Interviewer: What surface does this binder cover?

Designer: A largely nonpolar patch on a putative cysteine dioxygenase, where a helical stretch, a strand and several loops meet. Leucines and prolines line it, with polar residues at the rim.

Interviewer: The target's sequence is: MSIDLAPERSGSTTVERGSSGSAGAGTAVERGPAAYAAPGGTARPPLSPNALRRIVRDLAERPERWLHRVRLSAENRWYERLELAEDYEVWVISWLPGQSTGFHDHGGSRGAFTVALGELEELALAGPEHGLTVRRLSAGSERAFGPQYLHDVRNTAQGPAVTLHAYSPPLSEMSHYELRVGGLVKTSTEGAEQW

The starting minibinder, 85 residues long, is: MEELMKIFNEMIKFLAENYPPTPKKFAKFVKNTMKLLEKKGDKELYKQGKQGLKSIYKYLVKKYEKDNPELAEKLKKEVEPLLEI

Computed backbone of the complex, before any changes:
Amino acid sequence: MSIDLAPERSGSTTVERGSSGSAGAGTAVERGPAAYAAPGGTARPPLSPNALRRIVRDLAERPERWLHRVRLSAENRWYERLELAEDYEVWVISWLPGQSTGFHDHGGSRGAFTVALGELEELALAGPEHGLTVRRLSAGSERAFGPQYLHDVRNTAQGPAVTLHAYSPPLSEMSHYELRVGGLVKTSTEGAEQW
Amino acid sequence: MEELMKIFNEMIKFLAENYPPTPKKFAKFVKNTMKLLEKKGDKELYKQGKQGLKSIYKYLVKKYEKDNPELAEKLKKEVEPLLEI
């Protein structure tokens, strides 16, 4: 097993062959832009989804580093960036009952998240042959995914939820989709300057 | 929605300021919050507030089962009756 518990740039990844976590880990749908490259010198390779999963797992176990920053917002999910590095970033998100992301991609970034508090539901498109996958996530649940992953994350529970998210490279854009007869239809794109 | 926000904000604040709370301290917070919810008389708010407390409880139990199983058992004993679970 070549996977480290700490984040490493050269670490081996097994995300594309499945996860080392518990049941329910899925594979991302191969869609949309794949590559992100920073301008200038030598681009650093993105962290693997498994490395990102370890980052959020470790952070979830140290709530003194982020819990005091958490807020709630009635209008939309509340979110705040906890860390921005050259090759990855970390966000915390809170969710009141009824709040959701809607279907979206990650602009070619790989990602992982964990549910630190509460319960959420993840809807993902598993591919033309598999259709829509629904996953129920509780505290401690972890998801990791590749650069083309599309999903909708929803708080369908009665209580609040808090999640930690890591992306590599840092998010540059995010497209939003609506599920219609025939599949997902892109409806808008936001750039990172809007966050 | 304003009242739910206030109750959830108090839960987050409690957890942040007292992390990790002792079972006795968390049980006291649960008792006080449940009394407040009962006094408000709003059935939906009561259900949502109780679920928020359950979410914190599950978080703490999982943490303590990993770090200190004896404390996890004390937390379960002190708090589960208050949440009716």
């Amino acid at each position: 097993m070549s996977i480290d518990l700490a984040p490493e740039r050269s670490g081996s990844t097994t995300v594309e062959r499945g996860s080392s976590g518990s049941a329910g880990a899925g594979t991302a749908v191969e869609r949309g832009p794949a590559a992100y490259a920073a301008p200038g010198g030598t681009a650093r390779p993105p962290l693997s989804p498994n490395a990102l999963r370890r980052i959020v797992r470790d952070l979830a176990e140290r709530p003194e580093r982020w819990l005091h920053r958490v807020r709630l917002s009635a209008e939309n999910r509340w979110y705040e960036r906890l860390e921005l590095a050259e090759d990855y970033e970390v966000w915390v998100i809170s969710w009141l009952p009824g709040q959701s992301t809607g279907f979206h991609d990650h602009g070619g970034s790989r990602g992982a998240f964990t549910v630190a508090l509460g319960e959420l539901e993840e809807l993902a498109l598993a591919g033309p042959e598999h259709g829509l996958t629904v996953r129920r996530l509780s505290a401690g649940s972890e998801r990791a995914f590749g650069p083309q992953y599309l999903h909708d994350v929803r708080n369908t529970a009665q209580g609040p939820a808090v999640t930690l998210h890591a992306y590599s490279p840092p998010l540059s854009e995010m497209s939003h989709y609506e599920l219609r007869v025939g599949g997902l239809v892109k409806t808008s794109t936001e750039g990172a300057e809007q966050w | 929605m304003e009242e739910l926000m206030k109750i959830f904000n108090e839960m987050i604040k409690f957890l942040a300021e007292n992390y990790p709370p002792t079972p006795k301290k968390f049980a006291k917070f649960v008792k006080n919050t449940m009394k407040l919810l009962e006094k408000k008389g709003d059935k939906e708010l009561y259900k949502q507030g109780k679920q928020g407390l359950k979410s914190i409880y599950k978080y703490l139990v999982k943490k303590y089962e990993k770090d200190n199983p004896e404390l996890a058992e004390k937390l379960k004993k002190e708090v589960e009756p208050l949440l009716e679970i």

How do they fit together?

Designer: The binder's first helix lays Met5, Phe8, Ile12, Leu15 and Ala16 across the patch, while its third helix runs from the target's Gln158 past Leu117 to Glu61. Every structure and binding effect here is computed, not measured. Each step modifies the best design so far, the incumbent.

Interviewer: The first step makes the binder replacements Met1Val and Phe8Ile. What happens?

Designer: Met1, at the chain's tip, grazes target Ala74 and Leu96, and Phe8 nestles among target Leu72, Leu96, Pro97, Gly159 and Pro160. The pair is expected to reduce affinity sharply. Val1 rests on Ala74 and binder Asn9 gains Leu72, but Ile8 keeps only Leu72 and Pro160. A branched chain probably covers less of this site than a ring, though either replacement could contribute.

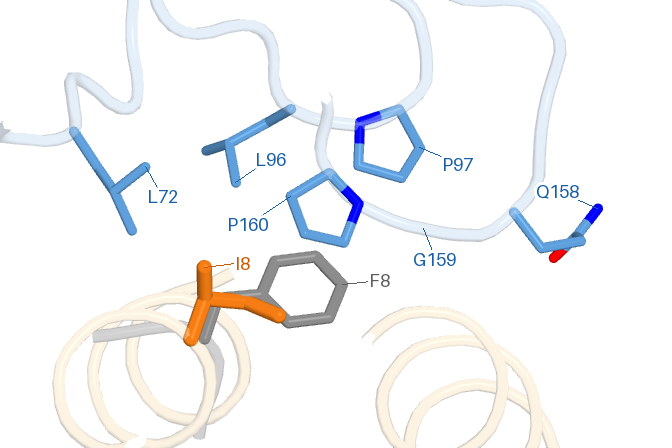
Phe8Ile is shown with the old side chain gray, the new one orange, and target residues including Leu72, Leu96 and Pro160 blue. These views use one predicted model apiece and draw its polar contacts as dashes; a bond that most other predictions lack is treated as absent in the text.

Interviewer: What about Lys47Thr with Ile56Ala, in the third helix?

Designer: Lys47 lies against target Gln158, and Ile56 skims target Leu117. This design is more likely to bind, by the model, and becomes the incumbent. Both new residues only brush those same partners, and binder Leu15 loses target Leu67. The contacts don't explain the gain, and neither replacement can take sole credit.

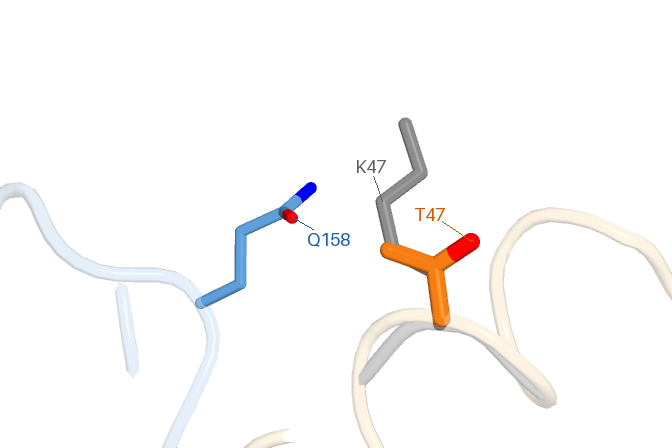
Lys47Thr is shown beside target Gln158.

Interviewer: And Ala56Thr, at one of those positions?

Designer: Ala56 is just within reach of target Leu117. Threonine is predicted to destabilize the complex greatly, so alanine stays. Its contact with Leu117 remains marginal, while binder Leu15, Lys62 and Lys63 actually gain contacts. The interface offers no clear reason for the loss.

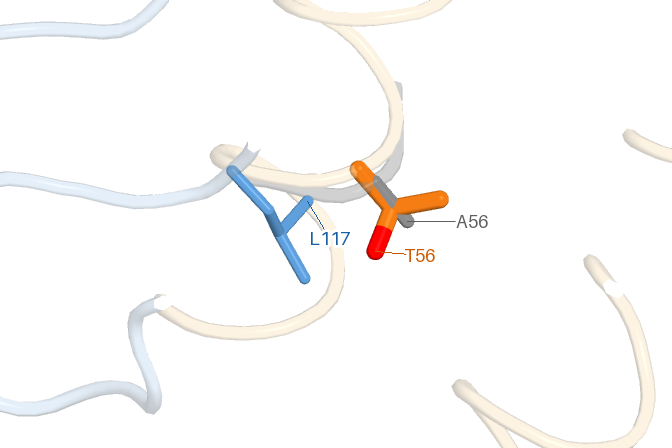
Ala56Thr is shown beside target Leu117.

Interviewer: How do Gly52Lys and Lys62Ser fare?

Designer: In the third helix, Gly52 grazes target Gly159 and Pro160, and Lys62 hydrogen-bonds to the backbone of target Ala139. By the model, the variant is far less likely to bind. It cannot be placed reliably, so its contacts are unknown. Lysine may crowd the target loop, or the shorter serine may miss the hydrogen bond.

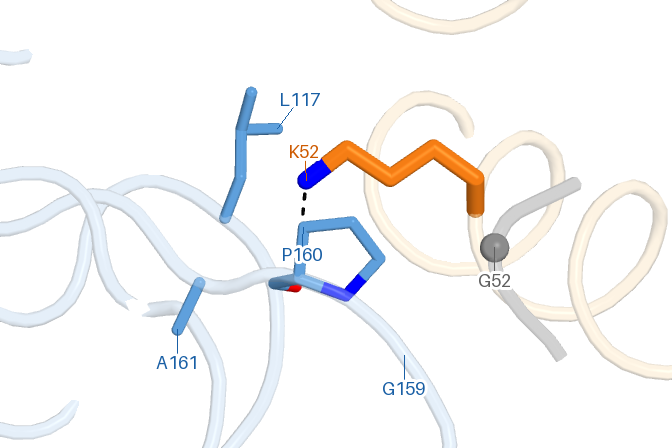
Gly52Lys is shown with target Leu117, Gly159, Pro160 and Ala161.

Interviewer: What do Leu4Phe and Met11Phe do in the first helix?

Designer: Leu4 sits against target Pro97, while Met11 lightly touches target Leu117 and Pro160. Together the replacements are expected to reduce affinity greatly, and both are dropped. No trustworthy bound arrangement emerges. Perhaps one or both rigid rings are too bulky for this face of the helix.

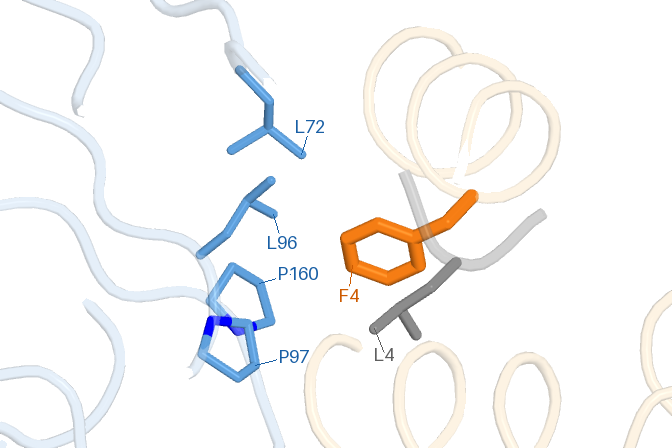
Leu4Phe is shown with target Leu72, Leu96, Pro97 and Pro160.

Interviewer: And Ser55Asn?

Designer: In the incumbent's third helix, Ser55 only skims target Leu117, Gly118 and Pro160. Asparagine is predicted to stabilize the complex substantially and is carried forward. It fits against Leu117 and Gly118 and hydrogen-bonds to the backbone of Pro160, while binder Gln48 gains a hydrogen bond to target Gln158. The longer amide side chain apparently bridges a gap that serine cannot, reaching a polar backbone group amid nonpolar side chains.

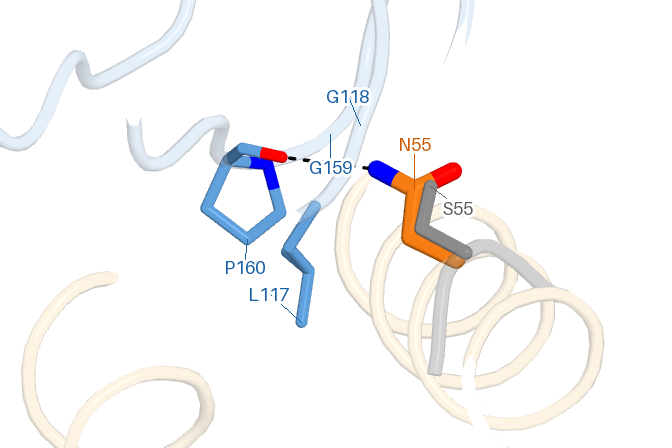
Ser55Asn is shown with target Leu117, Gly118, Gly159 and Pro160.

Interviewer: What follows from Ala16Val?

Designer: Ala16, in the first helix, meets target Leu67 and His68. Valine is expected to reduce affinity, so it is set aside. It keeps both partners, but other contacts shift: binder Ile12 trades target Val70 for Leu67, and binder Phe8 loses target Leu96 and Gly159. The extra bulk may nudge the helix out of register.

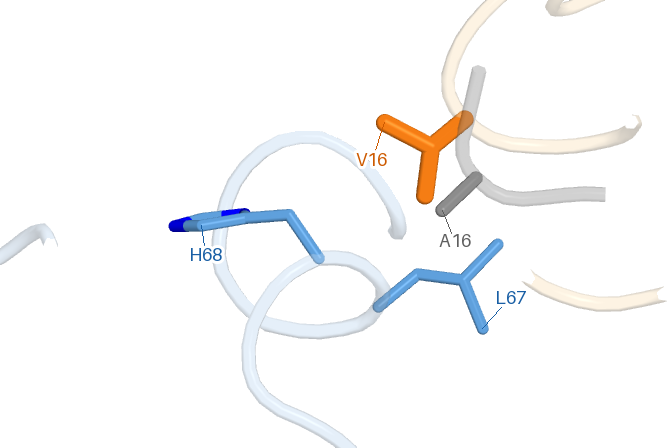
Ala16Val is shown beside target Leu67 and His68.

Interviewer: How about the adjacent replacements Gln51Phe and Gly52Ala?

Designer: Gln51 rests on target Gln158 and Gly159, and Gly52 brushes Gly159 and Pro160. The combination is less likely to bind, by the model. Phe51 adds target Glu119 and Ala157, and Ala52 grazes Pro160. Despite some gains along the first helix, binder Met5 loses target Ser73 and Ala74, and Phe8 loses target Leu96. Added bulk on one helix may unseat the other.

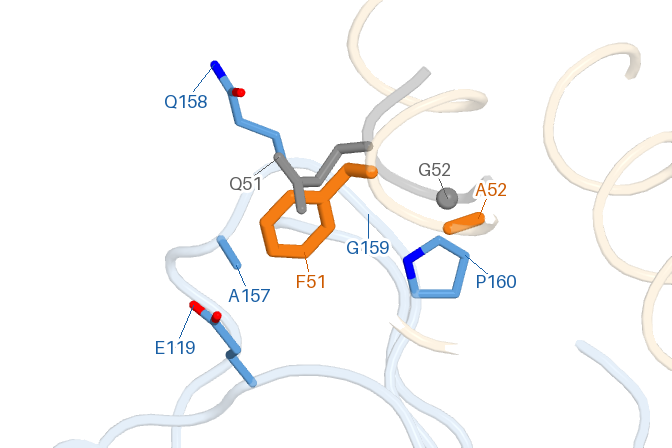
Gln51Phe and Gly52Ala are shown with target Glu119 and Ala157 through Pro160.

Interviewer: What does Gln48Leu do?

Designer: Gln48, in the third helix, lies against target Gln158 and hydrogen-bonds to it. The replacement is predicted to destabilize the complex, and glutamine stays. Leucine still touches Gln158, but its hydrocarbon side chain cannot make that bond, and binder Phe8 loses target Gly159. A polar residue seems better suited to this rim position.

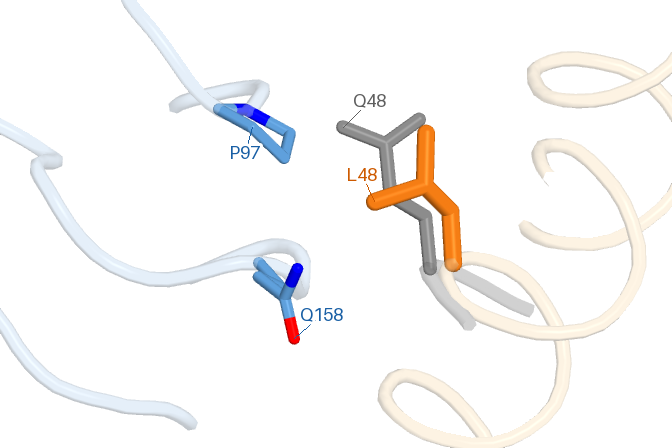
Gln48Leu is shown with target Pro97 and Gln158.

Interviewer: And Tyr59Phe, farther along that helix?

Designer: Tyr59 contacts Ala116 and Leu117 on the target's strand. Removing its hydroxyl is expected to enhance affinity, giving a new incumbent. Phe59 keeps those partners and also reaches target Pro63, Trp66 and Leu67. A hydroxyl is costly to bury without a hydrogen-bond partner, so a wholly nonpolar side chain probably settles here more easily.

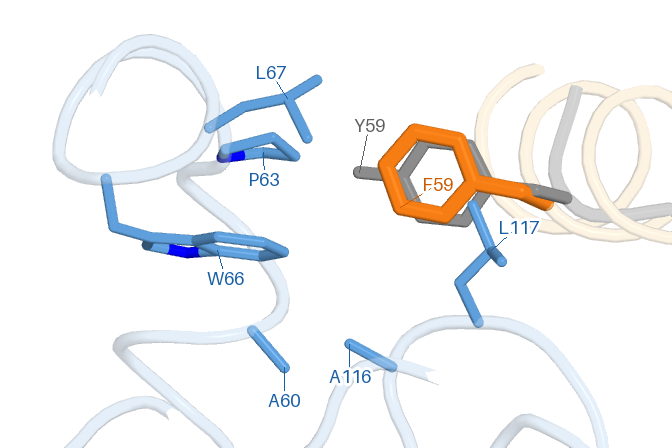
Tyr59Phe is shown with target Pro63, Trp66, Leu67, Ala116 and Leu117.

Interviewer: What happens with Met1Phe?

Designer: Met1 has only glancing contact with target Ala74 and Leu96. Predicted affinity hardly moves, and the incumbent stands. Phe1 settles on Ala74 while binder Met5 loses target Ser73 and Ala74, so the ring may simply trade contacts with its neighbour.

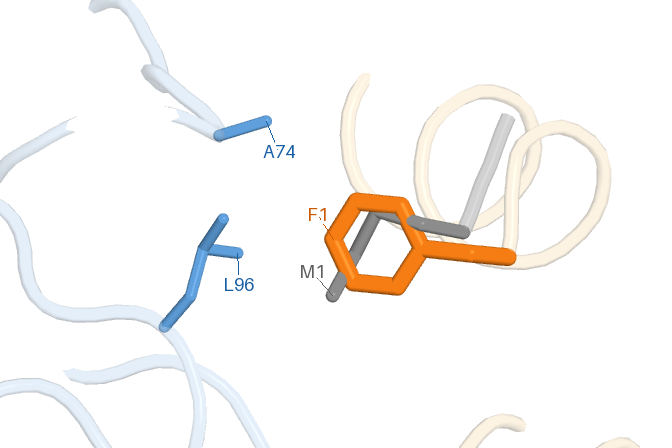
Met1Phe is shown beside target Ala74 and Leu96.

Interviewer: And with Lys58Tyr?

Designer: Lys58, in the third helix, forms a salt bridge with target Glu119 in the starting design but has no consistent partner in the incumbent. The variant is about as likely to bind, by the model, and is not kept. Tyrosine finds no lasting contact either, suggesting that this position now contributes little.

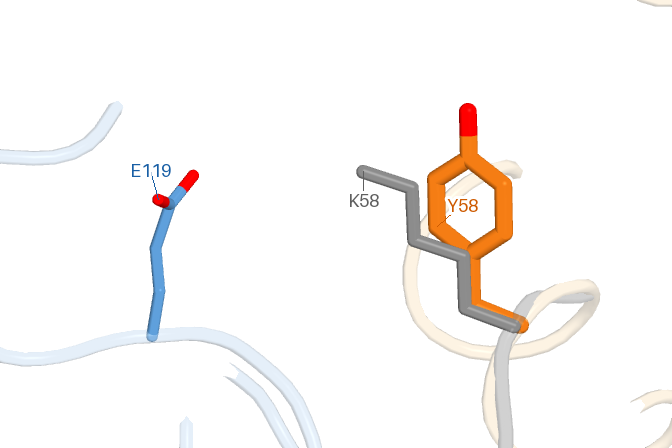
Lys58Tyr is shown with target Glu119.

Interviewer: What about Phe8Arg together with Asn55Tyr?

Designer: Phe8 occupies its leucine and proline site, and Asn55 meets target Leu117 and Gly118 while bonding to the Pro160 backbone. This step is predicted to destabilize the complex severely. The binder's placement becomes too uncertain to read contacts from. Burying arginine's charge could be costly, as could exchanging a compact amide for a large ring, but the two effects can't be separated.

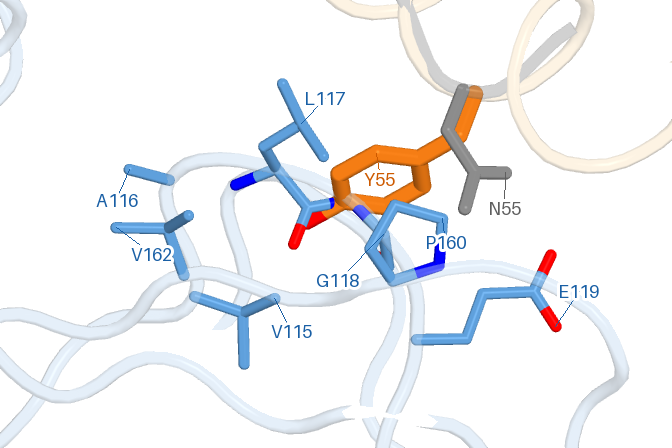
Asn55Tyr, with the variant laid onto the earlier design's pose, is shown with target Val115 through Glu119, Pro160 and Val162.

Interviewer: How do Gln48Arg and Phe59Leu compare with the incumbent?

Designer: Gln48 hydrogen-bonds to target Gln158, and Phe59 spans the patch from target Pro63 to Leu117. Expected affinity is about the same, so neither replacement is adopted. Arg48 keeps the hydrogen bond and adds target Pro97, while Leu59 retains only Leu117. A gain may offset a loss, or being nonpolar may matter more than reach at position 59.

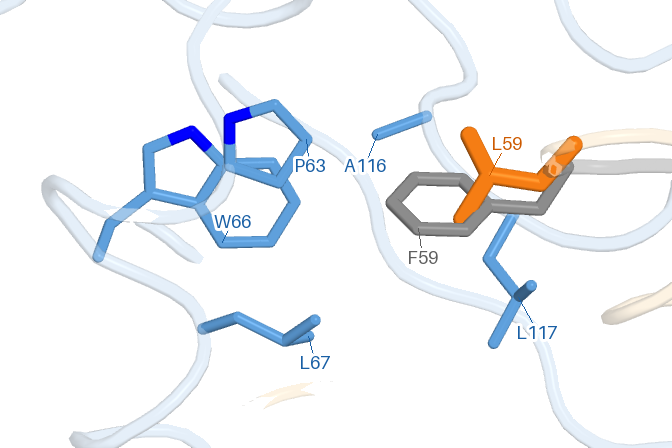
Phe59Leu is shown with target Pro63, Trp66, Leu67, Ala116 and Leu117.

Interviewer: And Phe8His with Tyr19Leu?

Designer: Phe8 touches target Leu72, Leu96, Pro97, Gly159 and Pro160, and Tyr19, in a binder loop, leans on target Pro63. The complex is predicted to be about as stable, leaving the incumbent in place. His8 holds Leu72, Leu96 and Pro160, and Leu19 meets target Pro63 and Glu64. Binder Met1 and Leu4 gain contacts, while Met5 loses Leu96 and Lys66 loses its salt bridge to target Glu61. Histidine's flat ring may stand in for phenylalanine's.

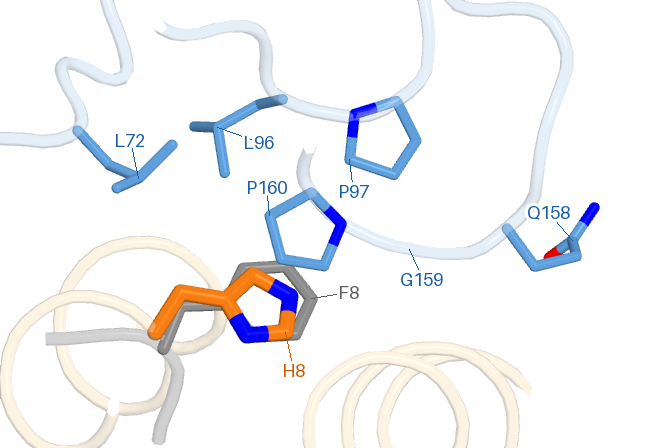
Phe8His is shown with target Leu72, Leu96, Pro97 and Gln158 through Pro160.

Interviewer: What if Phe8Ile is paired with Met11Lys?

Designer: Phe8 starts in the same site, and Met11 just reaches target Pro160. The variant is much less likely to bind, by the model, and has no dependable position on the target. Both designs carrying Ile8 fare badly, which hints that the ring matters, although a lysine near this nonpolar surface could also be responsible.

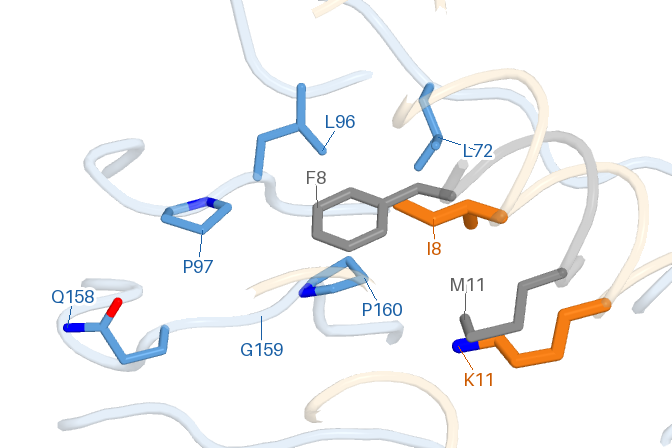
Phe8Ile and Met11Lys are shown with target Leu72, Leu96, Pro97 and Gln158 through Pro160.

Interviewer: What does Tyr19Glu do alone?

Designer: Tyr19 rests against target Pro63. Little change in affinity is expected, and tyrosine stays. Glu19 has no persistent partner. Binder Asn9 gains a hydrogen bond to the backbone of target Leu72, which Phe8 no longer touches. Since leucine is also tolerated at position 19, the Pro63 contact there looks dispensable.

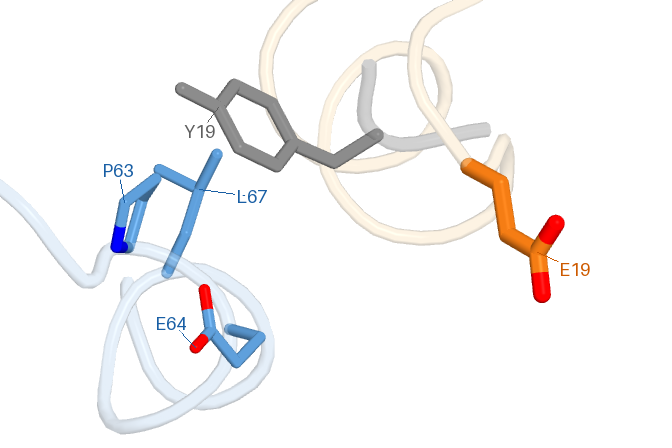
Tyr19Glu is shown with target Pro63, Glu64 and Leu67.

Interviewer: And Phe8Trp?

Designer: Phe8 lies among the target loops bearing Leu72, Leu96 and Pro160. Tryptophan leaves predicted stability roughly unchanged and is not adopted. It covers target Leu96, Pro97, Gly159 and Pro160 but misses Leu72, so the site seems to accept rings of different sizes. Binder Met5 loses target Ala74, and Gln48 loses its hydrogen bond, suggesting that this bond alone is not decisive.

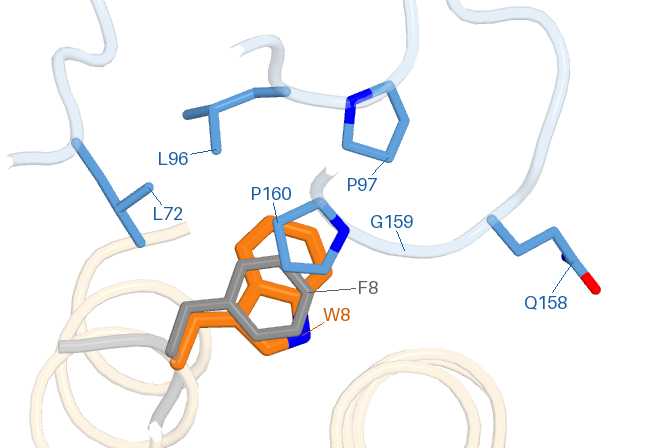
Phe8Trp is shown with target Leu72, Leu96, Pro97 and Gln158 through Pro160.

Interviewer: Which design comes out best overall?

Designer: The one carrying Lys47Thr, Ser55Asn, Ile56Ala and Tyr59Phe, which by the model is far more likely to bind than the start. Its sequence is: MEELMKIFNEMIKFLAENYPPTPKKFAKFVKNTMKLLEKKGDKELYTQGKQGLKNAYKFLVKKYEKDNPELAEKLKKEVEPLLEI

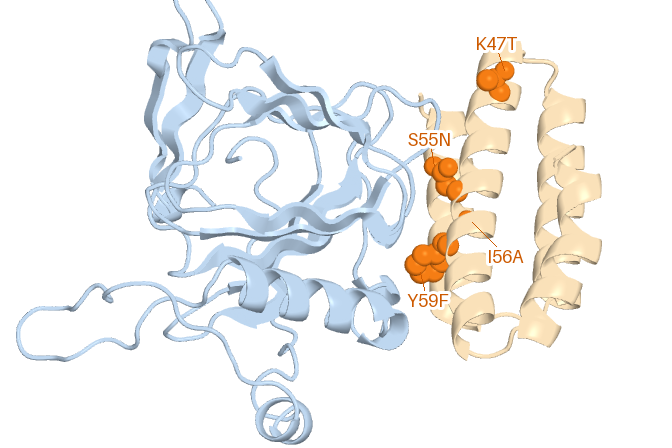
The whole final complex is shown with the target pale blue, the binder pale orange, and side chains that differ from the start as orange spheres.

Interviewer: So what does this target want from a binder?

Designer: The predictions favor a nonpolar face on the first helix, with Met5 and Ile12 around target Leu72 and a small Ala16 against target Leu67 and His68. Position 8 appears to want an aromatic ring: phenylalanine and tryptophan do about equally well, as does histidine in a paired replacement.

On the third helix, the clearest predicted gains come from Asn55, whose amide reaches the backbone of target Pro160, and nonpolar Phe59, between target Trp66 and Leu117. Position 48 seems to suit a polar side chain facing target Gln158, with Gln51 alongside. Thr47 and Ala56 are favored as a pair, while positions 1, 19 and 58 tolerate the replacements tried singly.

The predictions disfavor valine at 16, leucine at 48 and especially threonine at 56. Paired replacements also warn, less specifically, against isoleucine or arginine at 8, lysine at 11, and extra bulk at 4, 11, 51, 52 or 55. Extra contacts at one position are no guarantee of better predicted binding, particularly when the rest of the interface shifts to accommodate them.